Fitting a minibinder to an acylphosphatase

The chosen site on this acylphosphatase from Planctomycetia poses a problem of mixed chemistry. A glycine-rich loop lies among positively charged arginines and a few greasy side chains, so a binder has to meet backbone, charge and hydrophobic surface all at once.

The target sequence is: MNMSEKIRVKAIYNGTVQGVGFRATTAMLAENAGVTGTVRNLPDGSVELVAEGWPGDVDAYLDRIAEQLRHRIDTVDLRRGPATDEFDRFRIAY

The starting design, a 65-residue helical minibinder, is: DELLAIFDEYSEALLAYQIDSLPSSTSKEEKEAYHFNFIAKAEKLSEEYESGEIDFEEMIFFLEN

In silico complex, binder last:
């Protein structure tokens, strides 16, 4: 398996992001999107999303999040790196 | 404040359960409509709770029914 081609993105969302539906929508959009990872609320009021997959899949997934949730997102900090393959699915973490 | 966080987490679990309970023939479009309708309902309930129009028990009851 060629692990060096998959990527990992860590996105920190700021805004009106810790409310009903934000995490649930990121999880819904991850279904059949070719991504694994987690989403969770952070103590500072932001939401952390970690997504792994092929670059095209991850980019498309992040674009759908931006499209569906842009009215709640003020800023996003993205960091990209090689995938770790630590996830077997996408889950909401608590 | 703390109760709203509990409501958010409960609503996430309930939605996932209800989506999983839909017939396997349910289309992607139908599941997405269900998802966004549920979120809109839950958002409205949380606003009513914050304004004092309903209490926490009523908010949970209306989400489930």
């Amino acid at each position: 398996m060629n692990m060096s081609e998959k990527i990992r993105v860590k996105a920190i969302y700021n805004g009106t992001v810790q409310g009903v539906g934000f995490r649930a929508t990121t999880a819904m959009l991850a279904e059949n999107a070719g991504v694994t990872g987690t989403v969770r609320n952070l103590p500072d009021g932001s939401v952390e999303l970690v997504a792994e997959g092929w670059p095209g899949d991850v980019d498309a997934y992040l674009d759908r999040i931006a499209e569906q949730l842009r009215h709640r997102i003020d800023t996003v900090d993205l960091r990209r790196g090689p995938a770790t393959d630590e996830f077997d699915r996408f889950r909401i973490a608590y | 404040d703390e109760l709203l966080a509990i409501f958010d987490e409960y609503s996430e679990a309930l939605l996932a359960y209800q989506i999983d309970s839909l017939p396997s023939s349910t289309s992607k479009e139908e599941k997405e409509a269900y998802h966004f309708n549920f979120i809109a309902k839950a958002e409205k309930l949380s606003e009513e709770y914050e304004s004092g129009e309903i209490d926490f028990e009523e908010m949970i009851f209306f989400l489930e029914n």

Nothing here is measured; all structures and effects are predicted. Every change is made to the binder, on the best design so far.

Does E9L/S11V/E12K damage predicted binding? It does, severely, and no reliable pose emerges. In the starting design, E9 rests on target Y94, S11 grazes target V20, and E12 makes a salt bridge to target R23 and a hydrogen bond to Y94. Putting lysine beside that arginine may be part of the trouble.

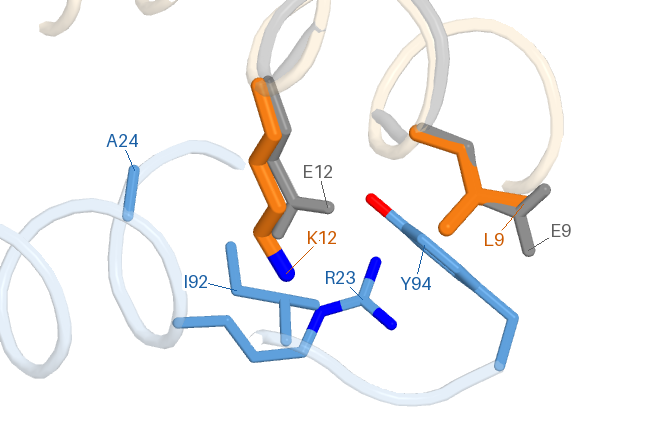
E12K and E9L overlaid on the earlier pose near target R23 and Y94, with old side chains gray, new ones orange and target residues blue. In every panel, a dashed line is a polar contact in that particular model; a bond that most other predictions lack is treated as absent in the text.

Is it true that E12T/A16L is predicted to bind more poorly than the starting design? No, it binds more strongly in the model, and both changes are carried forward. T12 gives up the glutamate's polar bonds for light contacts, while L16 just reaches target I92. Binder E9 now pairs with target R23, and binder D8 gains a hydrogen bond to target N41, which may more than cover the loss.

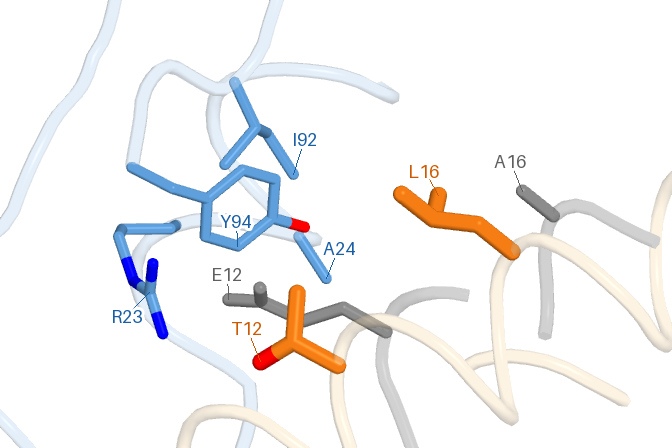
E12T and A16L beside target R23, A24, I92 and Y94.

Is D8F/F36Y expected to increase affinity? No, a large decrease is expected, with no dependable pose. D8 normally touches target G19 and bonds to R23 and N41, and phenylalanine can make neither bond. Tyrosine also adds a hydroxyl where F36 lies against target T25 and M28.

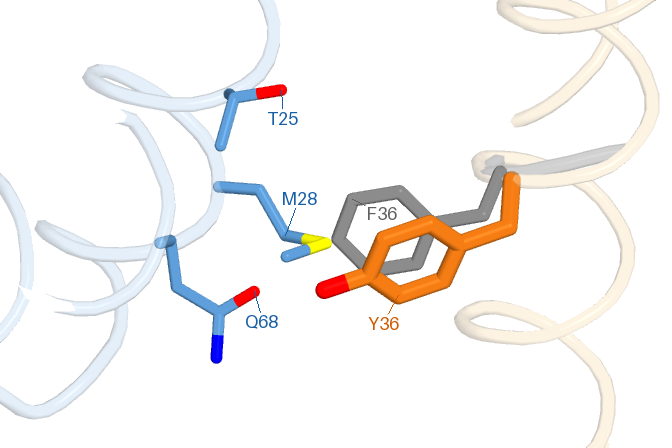
F36Y overlaid on the earlier pose beside target T25, M28 and Q68.

How does H35G/F36P stack up against the best design so far? It is predicted to be far behind, and cannot be placed with confidence. The variant removes two rings that cover target A24, T25 and M28, along with the histidine's hydrogen bond to T25. Glycine and proline probably also destabilize the binder's second helix.

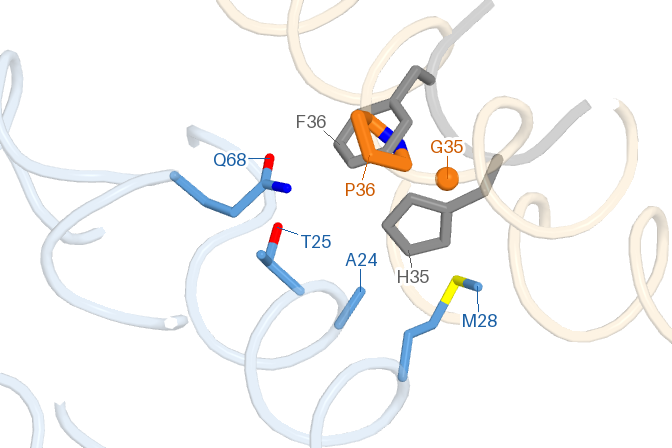
H35G and F36P near target A24, T25, M28 and Q68.

Does F7L/A13S/E32L hurt predicted binding? It does. L7 still meets target V20, L32 still meets target M28, and S13 newly brushes target Y94. The contacts offer no clear explanation.

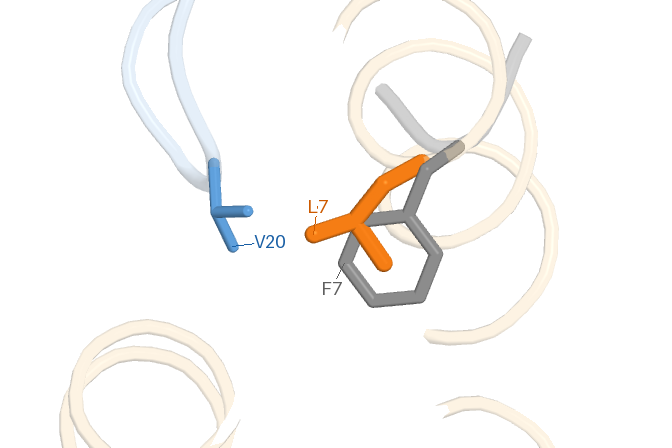
F7L next to target V20.

Would a colleague be right to expect weaker binding from D8Q/E9W? Yes, the prediction is much weaker, with no settled pose. Both original acids form salt bridges to target R23, and neutral replacements probably leave its charge without a partner.

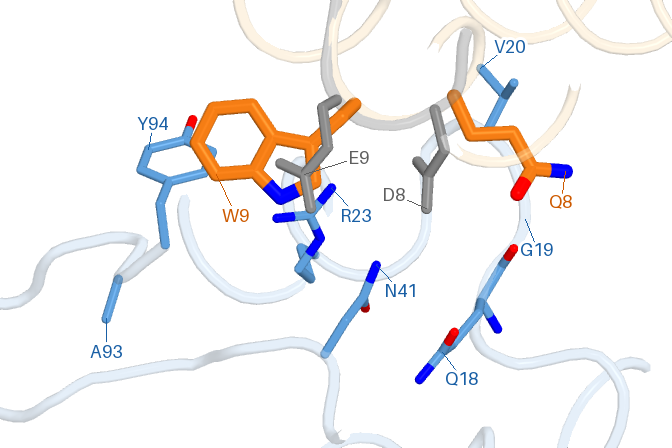
D8Q and E9W overlaid on the earlier pose near target R23, N41 and Y94.

Should H35Y/E43R raise affinity? No, a decrease is predicted. Y35 contacts target A27, M28 and E31 but lacks the histidine's hydrogen bond to T25. R43 bonds to the backbone of target V20, yet replaces a salt bridge to target R72 with a like charge. Binder D8 also loses target N41, so several losses could contribute.

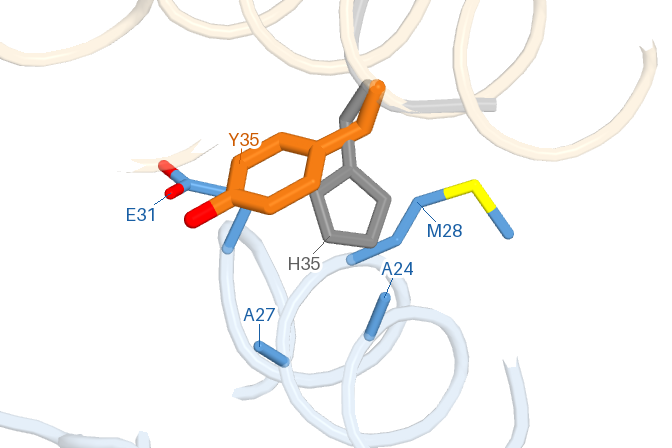
H35Y near target A24, A27, M28 and E31, with the old binder laid onto the new pose.

Where does E9D/A13K/E57K stand against the best design so far? It is far ahead in predicted binding, and all three changes are kept. D9 preserves the contacts with target R23 and Y94 using a shorter side chain, and K13 adds packing on Y94. K57, in the third helix, makes no lasting target contact. Binder D8 gains a hydrogen bond to the backbone of target G19, while binder T12 and F36 settle against target Y94 and Q68 respectively, suggesting a snugger fit overall.

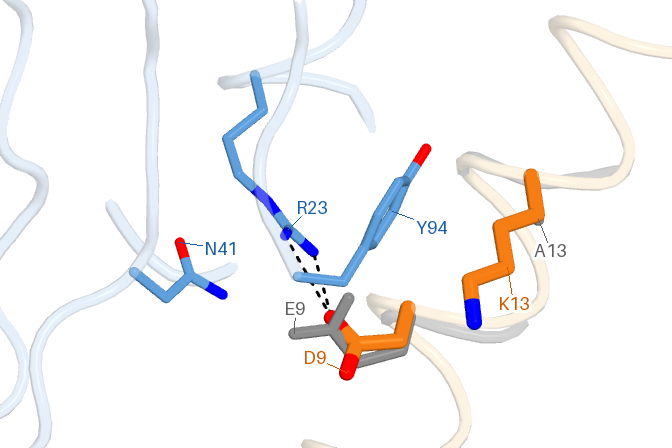
E9D and A13K beside target R23, N41 and Y94.

Does D8Y/E32F/E43W harm predicted binding? It does, badly, leaving no trustworthy pose. E32 only skims target M28, but D8 and E43 hold salt bridges to target R23 and R72. Bulky aromatic rings probably cannot make up for those charge pairs.

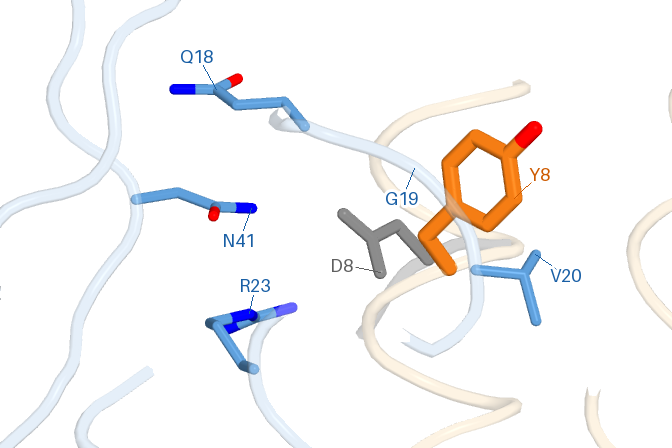
D8Y overlaid on the earlier pose near target G19, R23 and N41.

Is it fair to suspect that D9E/L16F binds more poorly? Yes, much more poorly in the model. E9 keeps target R23 and Y94, and F16 packs against target A24 and I92. However, binder D8 loses its hydrogen bonds to target G19 and N41, so the larger side chains may nudge the first helix out of position.

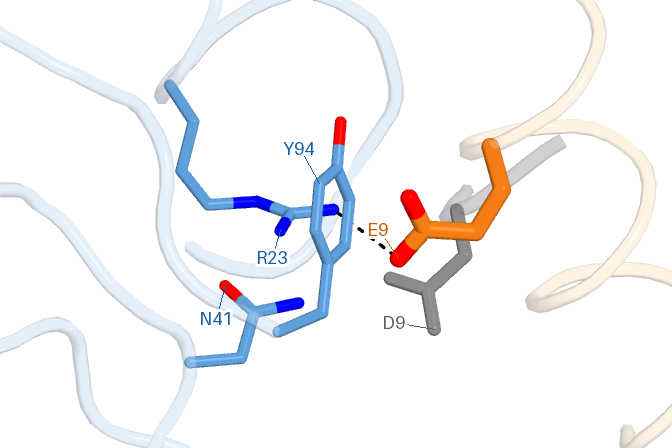
D9E beside target R23, N41 and Y94.

Can we expect higher affinity from D8F/K13F? No, a steep drop is expected, and the pose becomes uncertain. A ring at position 13 could in principle lie on target Y94 as the lysine does, but F8 forfeits the aspartate's bonds to target G19, R23 and N41.

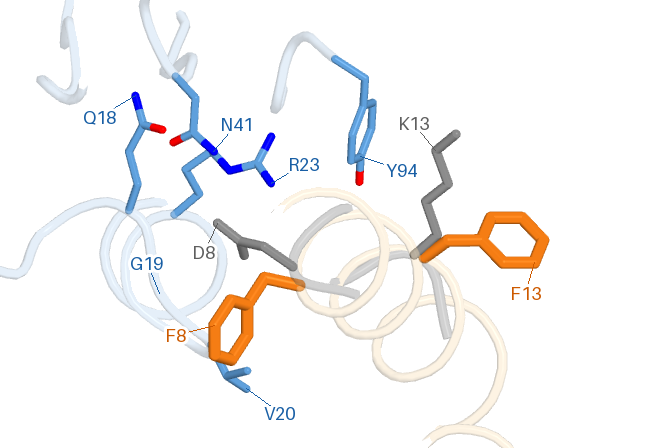
D8F and K13F overlaid on the earlier pose near target G19, R23, N41 and Y94.

How does D9E/K13A compare with the best design so far? It falls far behind in predicted binding. E9 still pairs with target R23, but A13 no longer reaches target Y94. Binder T12 also loses its packing there, and binder D8 loses its bond to target G19. K57 remains, which suggests that the earlier gain owes most to position 9, position 13 or both.

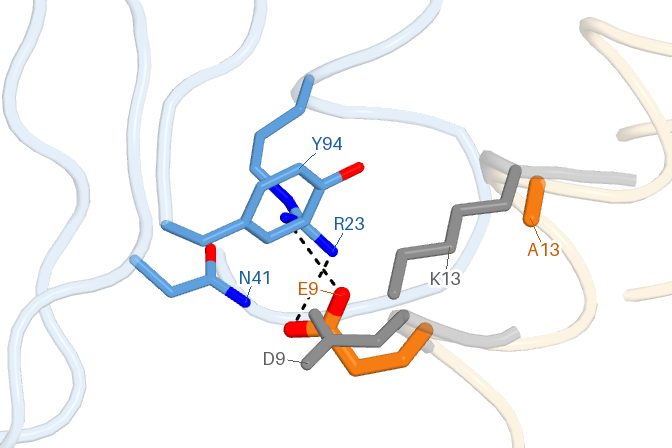
D9E and K13A beside target R23, N41 and Y94.

Does K13E/A42V damage predicted binding? It doesn't; it holds about level, and the variant is not kept. E13 packs on target Y94 and adds a hydrogen bond to it, hinting that reach matters more than charge here. V42 only grazes target G19, V20 and G21, whereas the alanine sits against V20. Binder S46 gains a bond to the G19 backbone, while binder F7 loses V20.

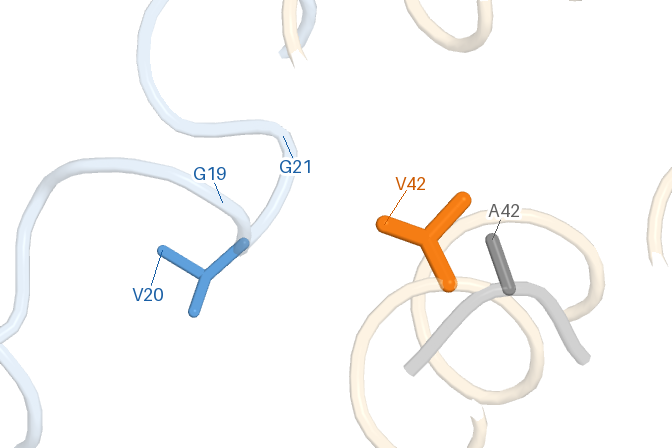
A42V beside target G19, V20 and G21.

Is it true that D8E/K13M/I39Y should bind more weakly? Yes, far more weakly by prediction, with no convincing pose. Glutamate keeps the charge but may be too long for the aspartate's bonding pattern. Tyrosine could also crowd target G21, where I39 packs, and methionine alters the contact with target Y94, so the cause stays open.

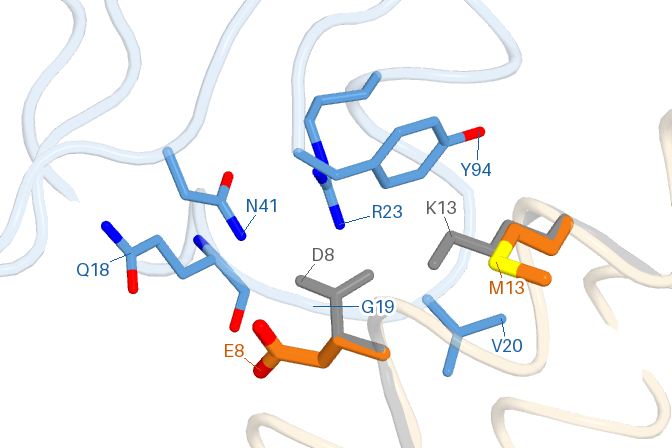
D8E and K13M overlaid on the earlier pose near target G19, R23, N41 and Y94.

Is T12N/L15D expected to improve affinity? No, a large decline is expected. N12 trades the threonine's packing on target I92 and Y94 for contacts with R23 and A24, including a backbone hydrogen bond. D15 presses a charge against target A24, which the leucine only brushes. Binder F7 and A42 both lose target V20, so lost hydrophobic contact is a plausible cause.

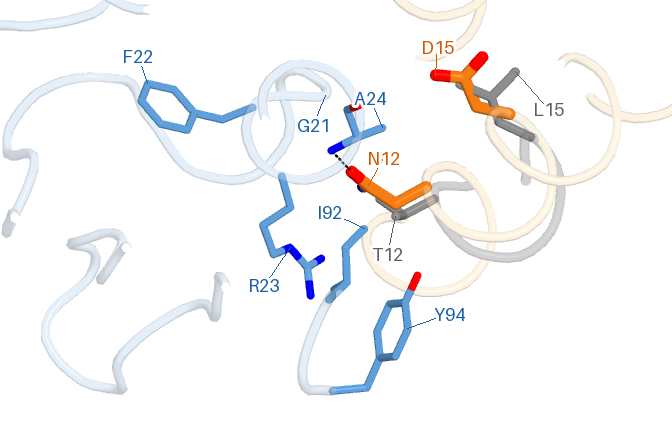
T12N and L15D near target R23, A24, I92 and Y94.

How does D8Y/F36A/E43P measure up to the best design so far? It trails far behind in predicted binding and finds no reliable pose. The variant removes the salt bridges to target R23 and R72 made by D8 and E43, strips the ring from target T25, M28 and Q68, and puts proline in a helix. Any of these could be costly.

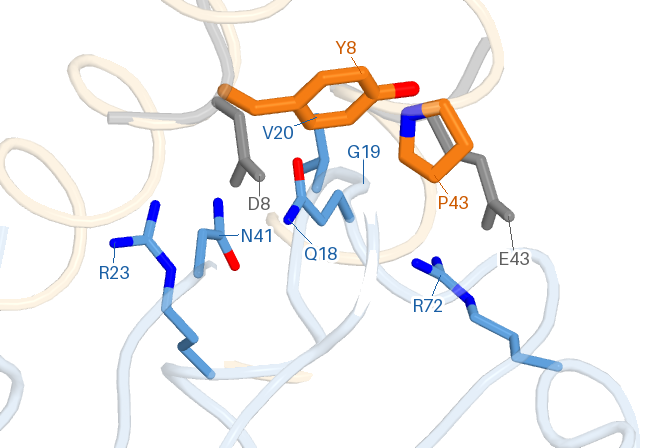
D8Y and E43P overlaid on the earlier pose near target G19, R23, N41 and R72.

The best design overall carries E9D/E12T/A13K/A16L/E57K. It has a confidently modelled interface and is predicted to bind far better than the start.

Its sequence is: DELLAIFDDYSTKLLLYQIDSLPSSTSKEEKEAYHFNFIAKAEKLSEEYESGEIDFKEMIFFLEN

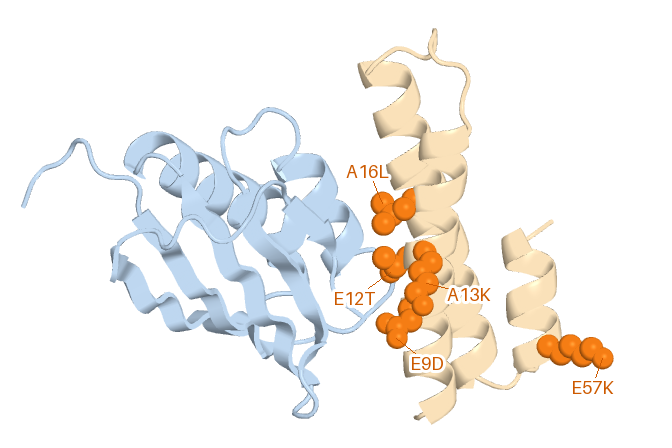
The final complex, with the target pale blue, the binder pale orange and side chains that differ from the start as orange spheres.

Since every variant combines changes, the lessons for single positions are inferences. The predictions favor short acids at binder positions 8 and 9, facing target R23, with D8 also bonding to G19 and N41. Every variant that replaces D8 fares far worse. Target I92 and Y94 appear to suit a compact threonine at 12, with leucine nearby at 16 and a side chain at 13 long enough to reach Y94.

Around target V20 and G21, the predictions favor keeping binder F7, S11, I39 and a small residue at 42. Binder H35 and F36 cover the target's A24, T25, M28 and Q68, and an acid at 43 answers target R72. They argue against bulky rings in place of those acids, positive charges at 12 or 43, a charge against target A24, and glycine or proline within the contacting helices.